# An antibody Fv against a Cellvibrio TusA family protein

An asparagine in a surface loop is the most distinctive residue of this site, offering both its side chain and its backbone for hydrogen bonds. It belongs to the target, a TusA family sulfurtransferase from Cellvibrio.

Target sequence: MKDQEAGIPAALKVVESAAALNCPVNLEVDARQLACPLPLLKAKQGLRALAVGELLRVWSTDAGSLKDFVSFAHITGQVLEGFYGQDGYYCFLIRKQS

Starting Fv: VH: QVQLQQSDAELVKPGASVKISCKASGYDLTESLIHWVKQKPEQGLEWIGYILDILGLIKYNEKFKGKATLTADKSSSTAYMQLNSLTSEDSAVYFCKMNSYGYWGQGTTLTVSS VL: DIVMTQSQKFMSTSLGNRVSVTCKASQNVGKNLAWFQQKPGQSPKTLIYSASNRHSGVPDRFTGSGSGTDFTLTINNVQSEDLAEYFCQQSLGYPRTFGGGTKLEIK

Computed backbone of the complex, before any changes:
């Protein structure tokens, strides 16, 4: 896996198959076919509705999503636990920490 | 703890429908994940479903599909549950609950009596 | 469905004692477990979320522990106002499911 410059969390599990992120989650948000900023906005709204320790899965087709979600998680103190990004499809696992 | 405010107790006939409201001062419940729960003394607590209106997300316990309809209204910041085709088995106390903070409503007693 | 089992339906204790309420999940739920207190004639009140985190305003004599399938709510220094029924609930699987409850009597 090629590292992105600056901001990629060392604990982020980057996978080669979306199936590797198919774990039980507390909330699932499908933001595919939505352009920036809608995938991030929907993820924010989902995380706001979750309790601390709960897990969100987000689907996106927007190419800027990894950078956006890494930055969002860093700024807000949430944890981006998983990422899949191939063939124009992206999947994120985000843990509510605060 | 904040207590969610639910509509008053209802006494209704079999076959009727009721709509129970849930709201909280200072909160827009269309932006909250709102759970609905049924309680009967001998059957305990049963989860009916949730709604997160701002994202258009609604999920039902299969047991309550067709029985319960969850909605919310942005202008009043209120969540609702409608129960249809009522029978005596629907007599219970119904609660709303806000997911992120764990606040409960006071409960709405529904009595279905012929 | 994930079955939540509270094997003790009734418990009796004295003021000042320590009591433990147990809850077992039929599947691994991680830390997705909440505890509620319901006093007679009242709505449930959230005590513990995410297995071990006390909700705002809950006395520190209430503690939650466990993960996976085995969970415990411990009440230290039991007070008269602790007369209630205690429920666990898992928040991972669908449908969400509750334990059958444990009624605590204070002598």
């Amino acid at each position: 896996m090629k590292d992105q410059e600056a901001g990629i969390p060392a604990a982020l599990k980057v996978v080669e198959s979306a199936a590797a992120l198919n774990c039980p989650v507390n909330l699932e948000v499908d933001a595919r076919q939505l352009a920036c900023p809608l995938p991030l906005l929907k993820a924010k709204q989902g995380l706001r509705a979750l309790a601390v320790g709960e897990l969100l899965r987000v689907w996106s087709t927007d190419a800027g999503s990894l950078k956006d979600f890494v930055s969002f998680a860093h700024i807000t103190g949430q944890v981006l636990e998983g990422f899949y990004g191939q063939d124009g499809y992206y999947c994120f696992l985000i843990r509510k920490q605060s | 703890q904040v207590q969610l405010q639910q509509s008053d107790a209802e006494l209704v006939k079999p076959g009727a429908s009721v709509k129970i409201s849930c709201k909280a001062s200072g909160y827009d419940l269309t932006e909250s994940l709102i759970h609905w729960v049924k309680q009967k003394p001998e059957q305990g607590l049963e989860w009916i479903g949730y709604i997160l209106d701002i994202l258009g997300l609604i999920k039902y316990n299969e047991k309550f599909k067709g029985k319960a309809t969850l909605t919310a209204d942005k202008s009043s910041s209120t969540a609702y549950m409608q129960l249809n085709s009522l029978t005596s088995e629907d007599s219970a106390v119904y609660f709303c609950k806000m997911n992120s903070y764990g606040y409960w409503g006071q409960g709405t007693t529904l009595t279905v009596s012929s | 469905d994930i079955v939540m089992t509270q094997s003790q339906k009734f418990m009796s204790t004295s003021l000042g004692n320590r009591v433990s309420v147990t809850c077992k999940a039929s599947q691994n739920v991680g830390k997705n477990l909440a505890w509620f207190q319901q006093k007679p004639g009242q709505s449930p009140k959230t005590l513990i979320y995410s297995a071990s985190n006390r909700h705002s305003g809950v006395p520190d004599r209430f503690t939650g522990s466990g993960s996976g399938t085995d969970f415990t709510l411990t009440i230290n220094n039991v007070q008269s106002e602790d007369l209630a029924e205690y429920f666990c609930q898992q928040s991972l699987g669908y449908p969400r499911t509750f334990g059958g409850g444990t009624k605590l009597e204070i002598k």

Every structure and every shift in binding described here comes from calculation, and none has been checked by measurement. Numbering is sequential along each chain, and antibody residues are marked heavy or light.

The asparagine is target N26, initially held by light N32, S91 and Y94. The heavy chain covers target L27 and a helix bearing K42, Q45, R48 and A49. Each mutant is made from and compared with the template, the best design so far.

## The heavy-chain loops and their light-chain neighbors

Q: What does heavy L55T+L57K do?

A: It is predicted to be strongly deleterious. In the template's CDR-H2, heavy L55 lies against target K42 and Q45, and heavy L57 against target L27. The mutant has no reliable bound structure, so its contacts are unknown. Trading leucines for polar residues plausibly removes useful nonpolar surface.

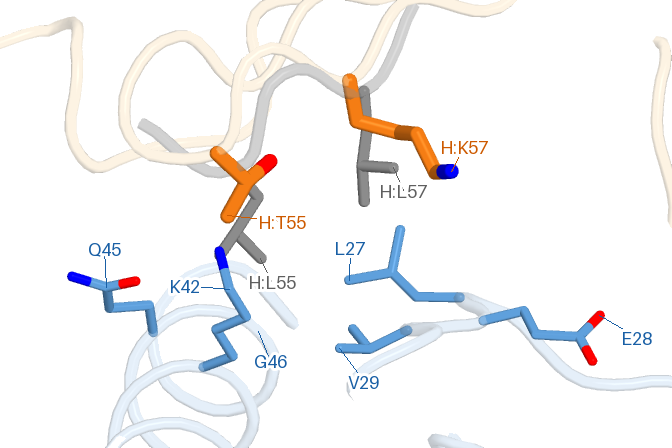
Heavy L55T+L57K laid onto the template's pose near target L27, K42 and Q45, with old side chains gray, new ones orange and target residues blue. The close-ups each come from a single predicted structure, whose polar contacts are dashed; the text counts only contacts that most of the models share.

Q: How does heavy L52F+L55Q with light S50L+Y94T fare?

A: The calculation strongly disfavors it and finds no dependable docking. Heavy L52 and L55 originally rest on the target helix, while light S50 and Y94 hydrogen-bond to the backbone of target V52 and N26. Leucine has no hydroxyl and threonine lacks tyrosine's reach, so both polar anchors may be lost.

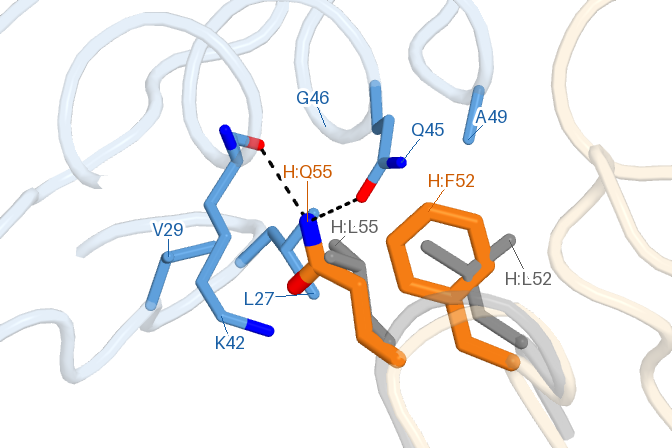
Heavy L55Q and L52F beside target K42, Q45 and A49.

Q: What follows from heavy L33A+Y50W+L55K+L57R?

A: A large predicted loss, with no settled pose. Heavy L33 only grazes target A49, but heavy Y50 and L57 cover target L27. The edits put positive charges on a leucine-rich face, one of them near target K42. Repulsion is possible, though the bulkier tryptophan could also contribute.

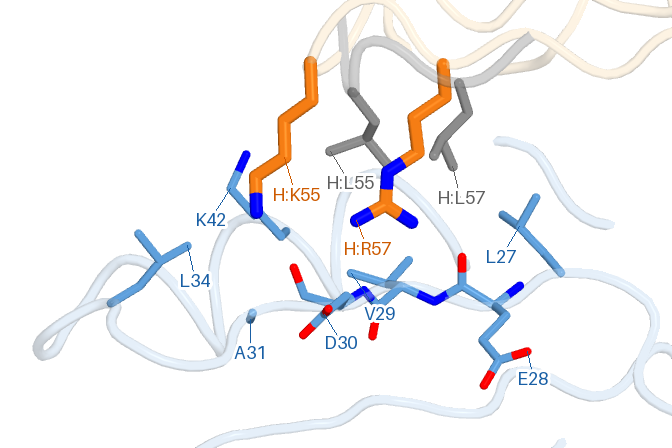
Heavy L55K and L57R laid onto the template's pose near target L27, E28 and K42.

Q: What is the effect of heavy E31M+N99F?

A: The pair is predicted to be highly deleterious. Heavy E31 forms a salt bridge with target R48, and heavy N99, in CDR-H3, hydrogen-bonds to target E54 and the backbone of target A49. Neither new side chain can reproduce that chemistry, which may be why the model cannot place the mutant with confidence.

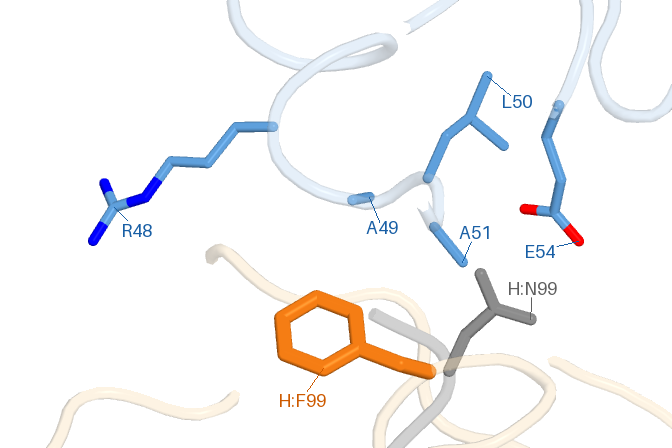
Heavy N99F laid onto the template's pose near target A49 and E54.

Q: Where does heavy L52I+I54V+L55Y with light R96S lead?

A: It is heavily disfavored by the calculation, and its placement is uncertain. The heavy positions line the target helix at A49, Q45 and K42, while light R96 just brushes target N26. The helix-facing residues stay largely hydrophobic, which suggests that shape matters too, although the arginine edit cannot be excluded.

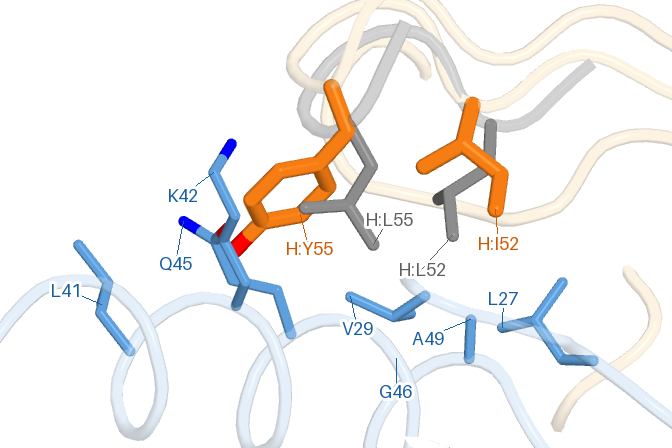
Heavy L55Y and L52I laid onto the template's pose near target K42, Q45 and A49.

Q: And heavy Y50I+L52I?

A: This is predicted to be strongly deleterious, leaving no trustworthy complex. Heavy Y50 contacts target L27, and heavy L52 contacts target A49. Isoleucine branches next to the backbone and has no hydroxyl, so it may substitute poorly at either position.

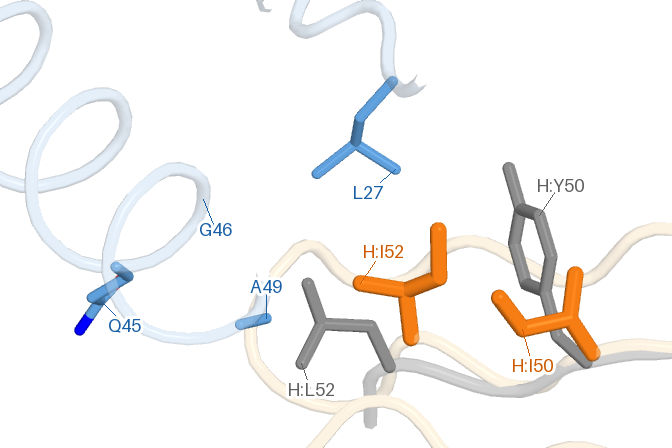
Heavy L52I and Y50I laid onto the template's pose near target L27 and A49.

## Where heavy and light chains meet

Q: What comes of heavy L57W+N99H with light Y94F+R96H?

A: The calculation disfavors it by a wide margin and yields no convincing pose. Phenylalanine lacks the hydroxyl that light Y94 can offer the backbone of target N26. Histidine is polar, but may not match the geometry of heavy N99 between target A49 and E54. The changes beside target L27 and N26, at heavy 57 and light 96, cannot be judged separately.

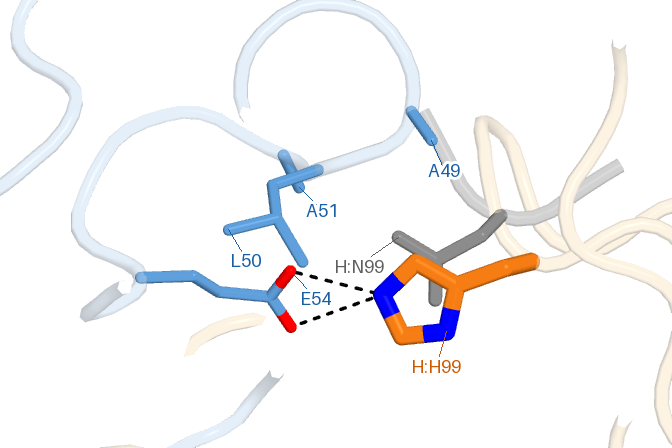
Heavy N99H beside target A49 and E54.

Q: How does heavy L33G+Y50H+L55G+L57F compare?

A: Predicted binding falls sharply, and the docking is unresolved. The glycines delete side chains that face target A49, K42 and Q45, while the other edits reshape the cover over target L27. Lost packing and a more flexible backbone are both plausible causes.

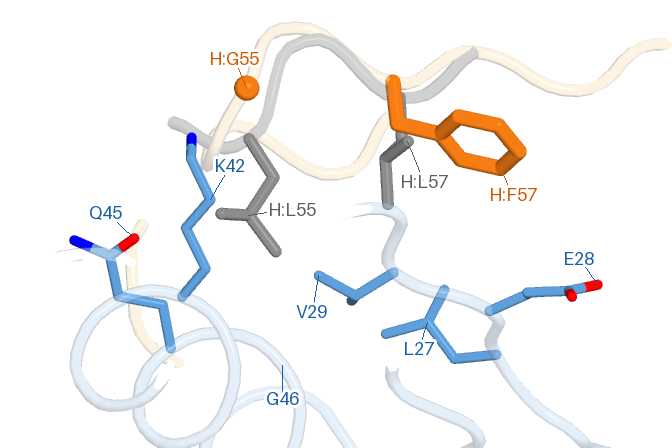
Heavy L57F and L55G laid onto the template's pose near target L27, K42 and Q45.

Q: What about heavy I54L with light S91L?

A: The combination is predicted to be very deleterious, with no reliable pose. Heavy I54 leans on target Q45, and light S91 bonds to target N26 through its own backbone. Leucine could in principle keep both contacts, so they do not explain the result. A purely nonpolar side chain may suit the polar surroundings of light 91 poorly.

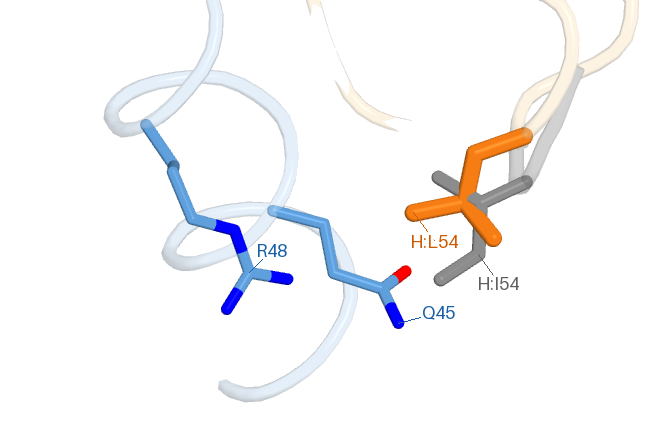
Heavy I54L beside target Q45 and R48.

## Around target P24, L27 and A49

Q: What does light L92Y do?

A: It is predicted to be beneficial and becomes the template. Both leucine and tyrosine at this CDR-L3 position touch target P24. Aromatic rings stack well against proline, a likely reason for the gain. Elsewhere, heavy L52 now also reaches target L27.

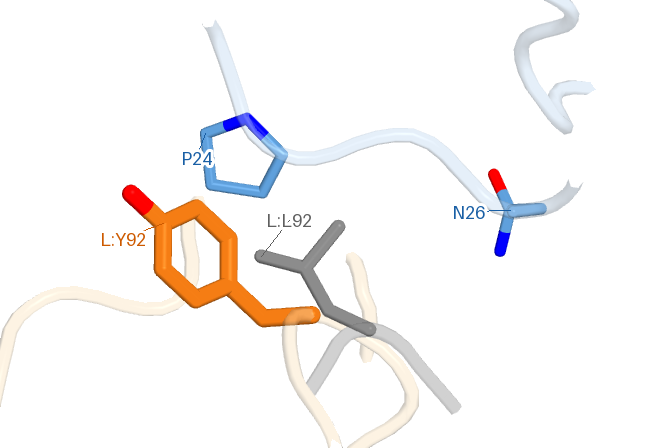
Light L92Y beside target P24 and N26.

Q: What is the result of heavy L33V?

A: This edit alone is strongly disfavored by the calculation. In the current template, heavy L33 of CDR-H1 sits against target L27, whereas the mutant has no credible bound arrangement. Valine is shorter and probably cannot fill the same space. The earlier alanine and glycine fit that reading, though they came with other edits.

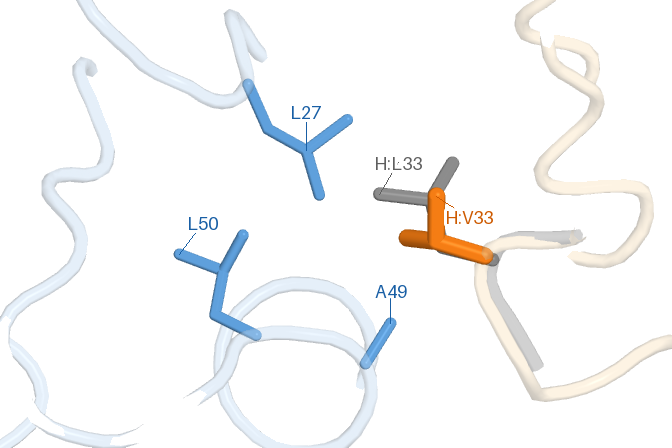
Heavy L33V laid onto the template's pose near target L27, A49 and L50.

Q: How does heavy L57D+S100F fare?

A: It is predicted to be severely deleterious, and no firm pose emerges. Heavy L57 now only skims target L27 and E28, while heavy S100 lies against target A49. Aspartate might repel target E28, and phenylalanine might not fit where serine does.

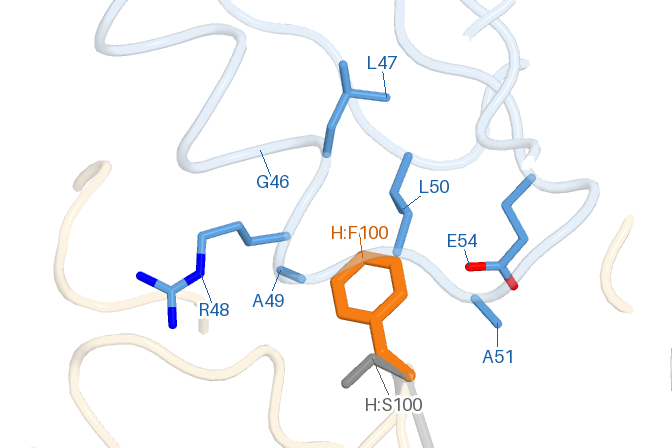
Heavy S100F laid onto the template's pose near target A49, L50 and A51.

Q: What happens with heavy E31W+N99G and light Y49H+Y92S?

A: The calculation goes strongly against it, leaving the docking uncertain. Heavy E31 and the framework residue light Y49 make only marginal contacts in this template. The likelier causes are glycine removing the amide that serves target A49 and E54, and serine removing the ring beside target P24.

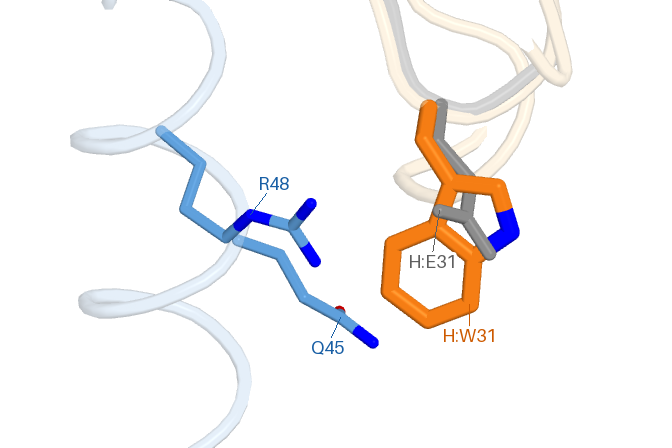
Heavy E31W laid onto the template's pose near target Q45 and R48.

Q: And heavy N99K with light Y49M+S91T+Y92L?

A: A large loss is predicted, without a dependable structure. Lysine could pair with target E54, but may be too long to reproduce the bonds of heavy N99. The light edits undo the tyrosine at target P24 and alter residues beside target V52 and N26, so the cause cannot be isolated.

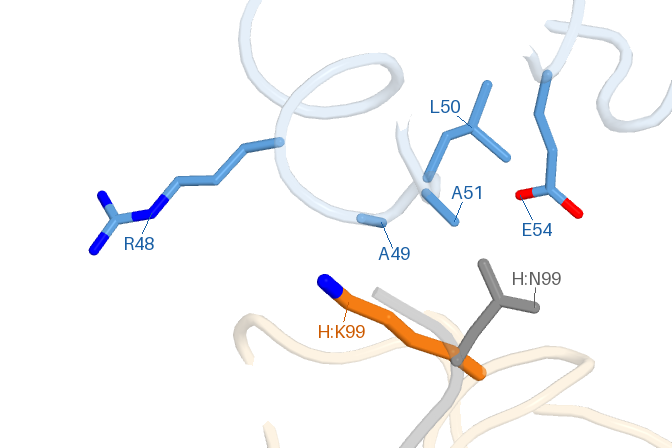
Heavy N99K beside target A49 and E54.

## The light-chain loops

Q: What is the effect of light N53L+S91H?

A: The pair is favored by the calculation and is carried forward. Light N53, in CDR-L2, has no steady target contact, whereas leucine meets the nonpolar target V52. Light H91 keeps the backbone bond to target N26, and also hydrogen-bonds to and rests against target E54. Both additions make chemical sense, and their shares are unknown.

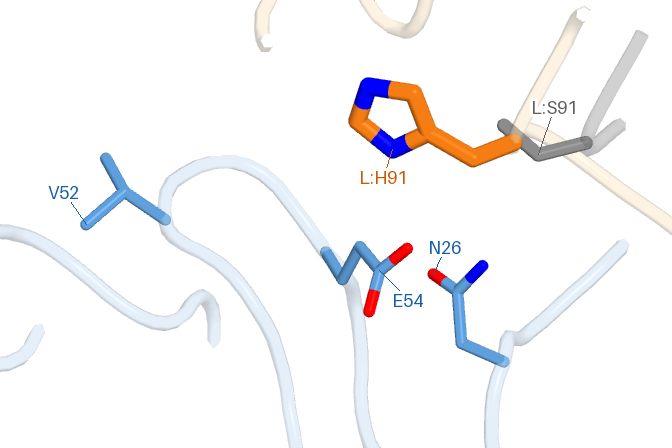
Light S91H beside target N26, V52 and E54.

Q: Where does light G30N+S52N+G93N+R96Y lead?

A: It is predicted to be beneficial, and all these edits join the template. Light R96, by now in a salt bridge with target E54, gives way to a tyrosine that hydrogen-bonds to target N26. Light N93 adds contact with target P24, while light 30 and 52 have no steady target contact before or after.

Nearby, heavy Y50 gains a bond to the backbone of target N26. Light Y94 gains one to the backbone of target V25, though it loses its packing against target N26. The richer network may outweigh the lost salt bridge, especially as heavy N99 and light H91 still serve target E54.

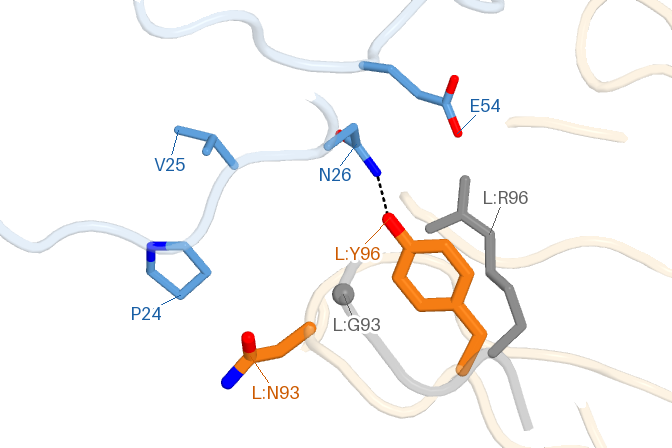
Light R96Y and G93N beside target P24, V25, N26 and E54.

## CDR-H1 and CDR-H2

Q: What does heavy E31D+Y50Q do?

A: It is predicted to be neutral, so the template stays. Heavy D31 forms a salt bridge with target R48, where the glutamate only grazes target A49. Heavy Q50 keeps the bond to the backbone of target N26 but gives up the ring's contact with target L27. Light Y49 gains contact with target A51, and light Y94 loses its bond to target V25. These gains and losses may cancel.

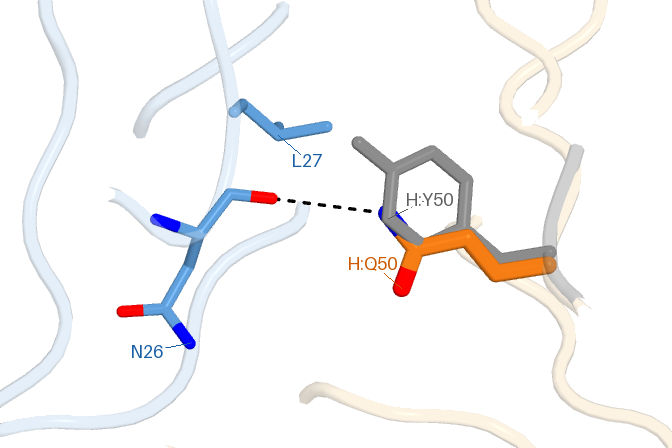
Heavy Y50Q beside target N26 and L27.

## The whole interface

The best design carries light G30N+S52N+N53L+S91H+L92Y+G93N+R96Y with an unchanged heavy chain. It is predicted to bind far better than the start, and its interface is modelled with confidence.

Final Fv: VH: QVQLQQSDAELVKPGASVKISCKASGYDLTESLIHWVKQKPEQGLEWIGYILDILGLIKYNEKFKGKATLTADKSSSTAYMQLNSLTSEDSAVYFCKMNSYGYWGQGTTLTVSS VL: DIVMTQSQKFMSTSLGNRVSVTCKASQNVNKNLAWFQQKPGQSPKTLIYSANLRHSGVPDRFTGSGSGTDFTLTINNVQSEDLAEYFCQQHYNYPYTFGGGTKLEIK

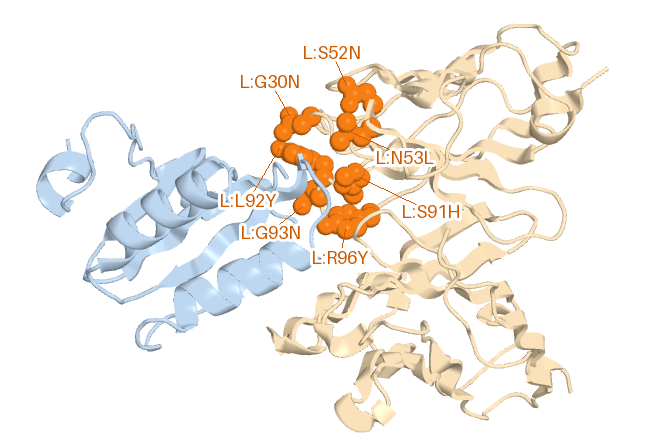
The final complex, with the target pale blue, the binder pale orange and side chains that differ from the start as orange spheres.

## What this target wants

The predictions favor hydrogen-bonding partners around target V25 and N26, supplied by heavy Y50, light Y94 and Y96, and the backbone of light H91. Beside target P24 they favor an aromatic ring at light 92, accompanied by light N93. Target E54 is served by heavy N99 and light H91, and target V52 by the hydroxyl of light S50 and the nonpolar light L53.

Over target L27 and the helix, the predictions favor keeping the aliphatic heavy L33, L52, I54 and L55. Salt bridges appear less decisive, since the best design has none to target R48 or E54.

The clearest thing to avoid is shortening heavy L33. Mutants that replace heavy L55 or N99, put charge at heavy 57, or remove the tyrosine at light 94 are also disfavored, although each of those edits comes bundled with others.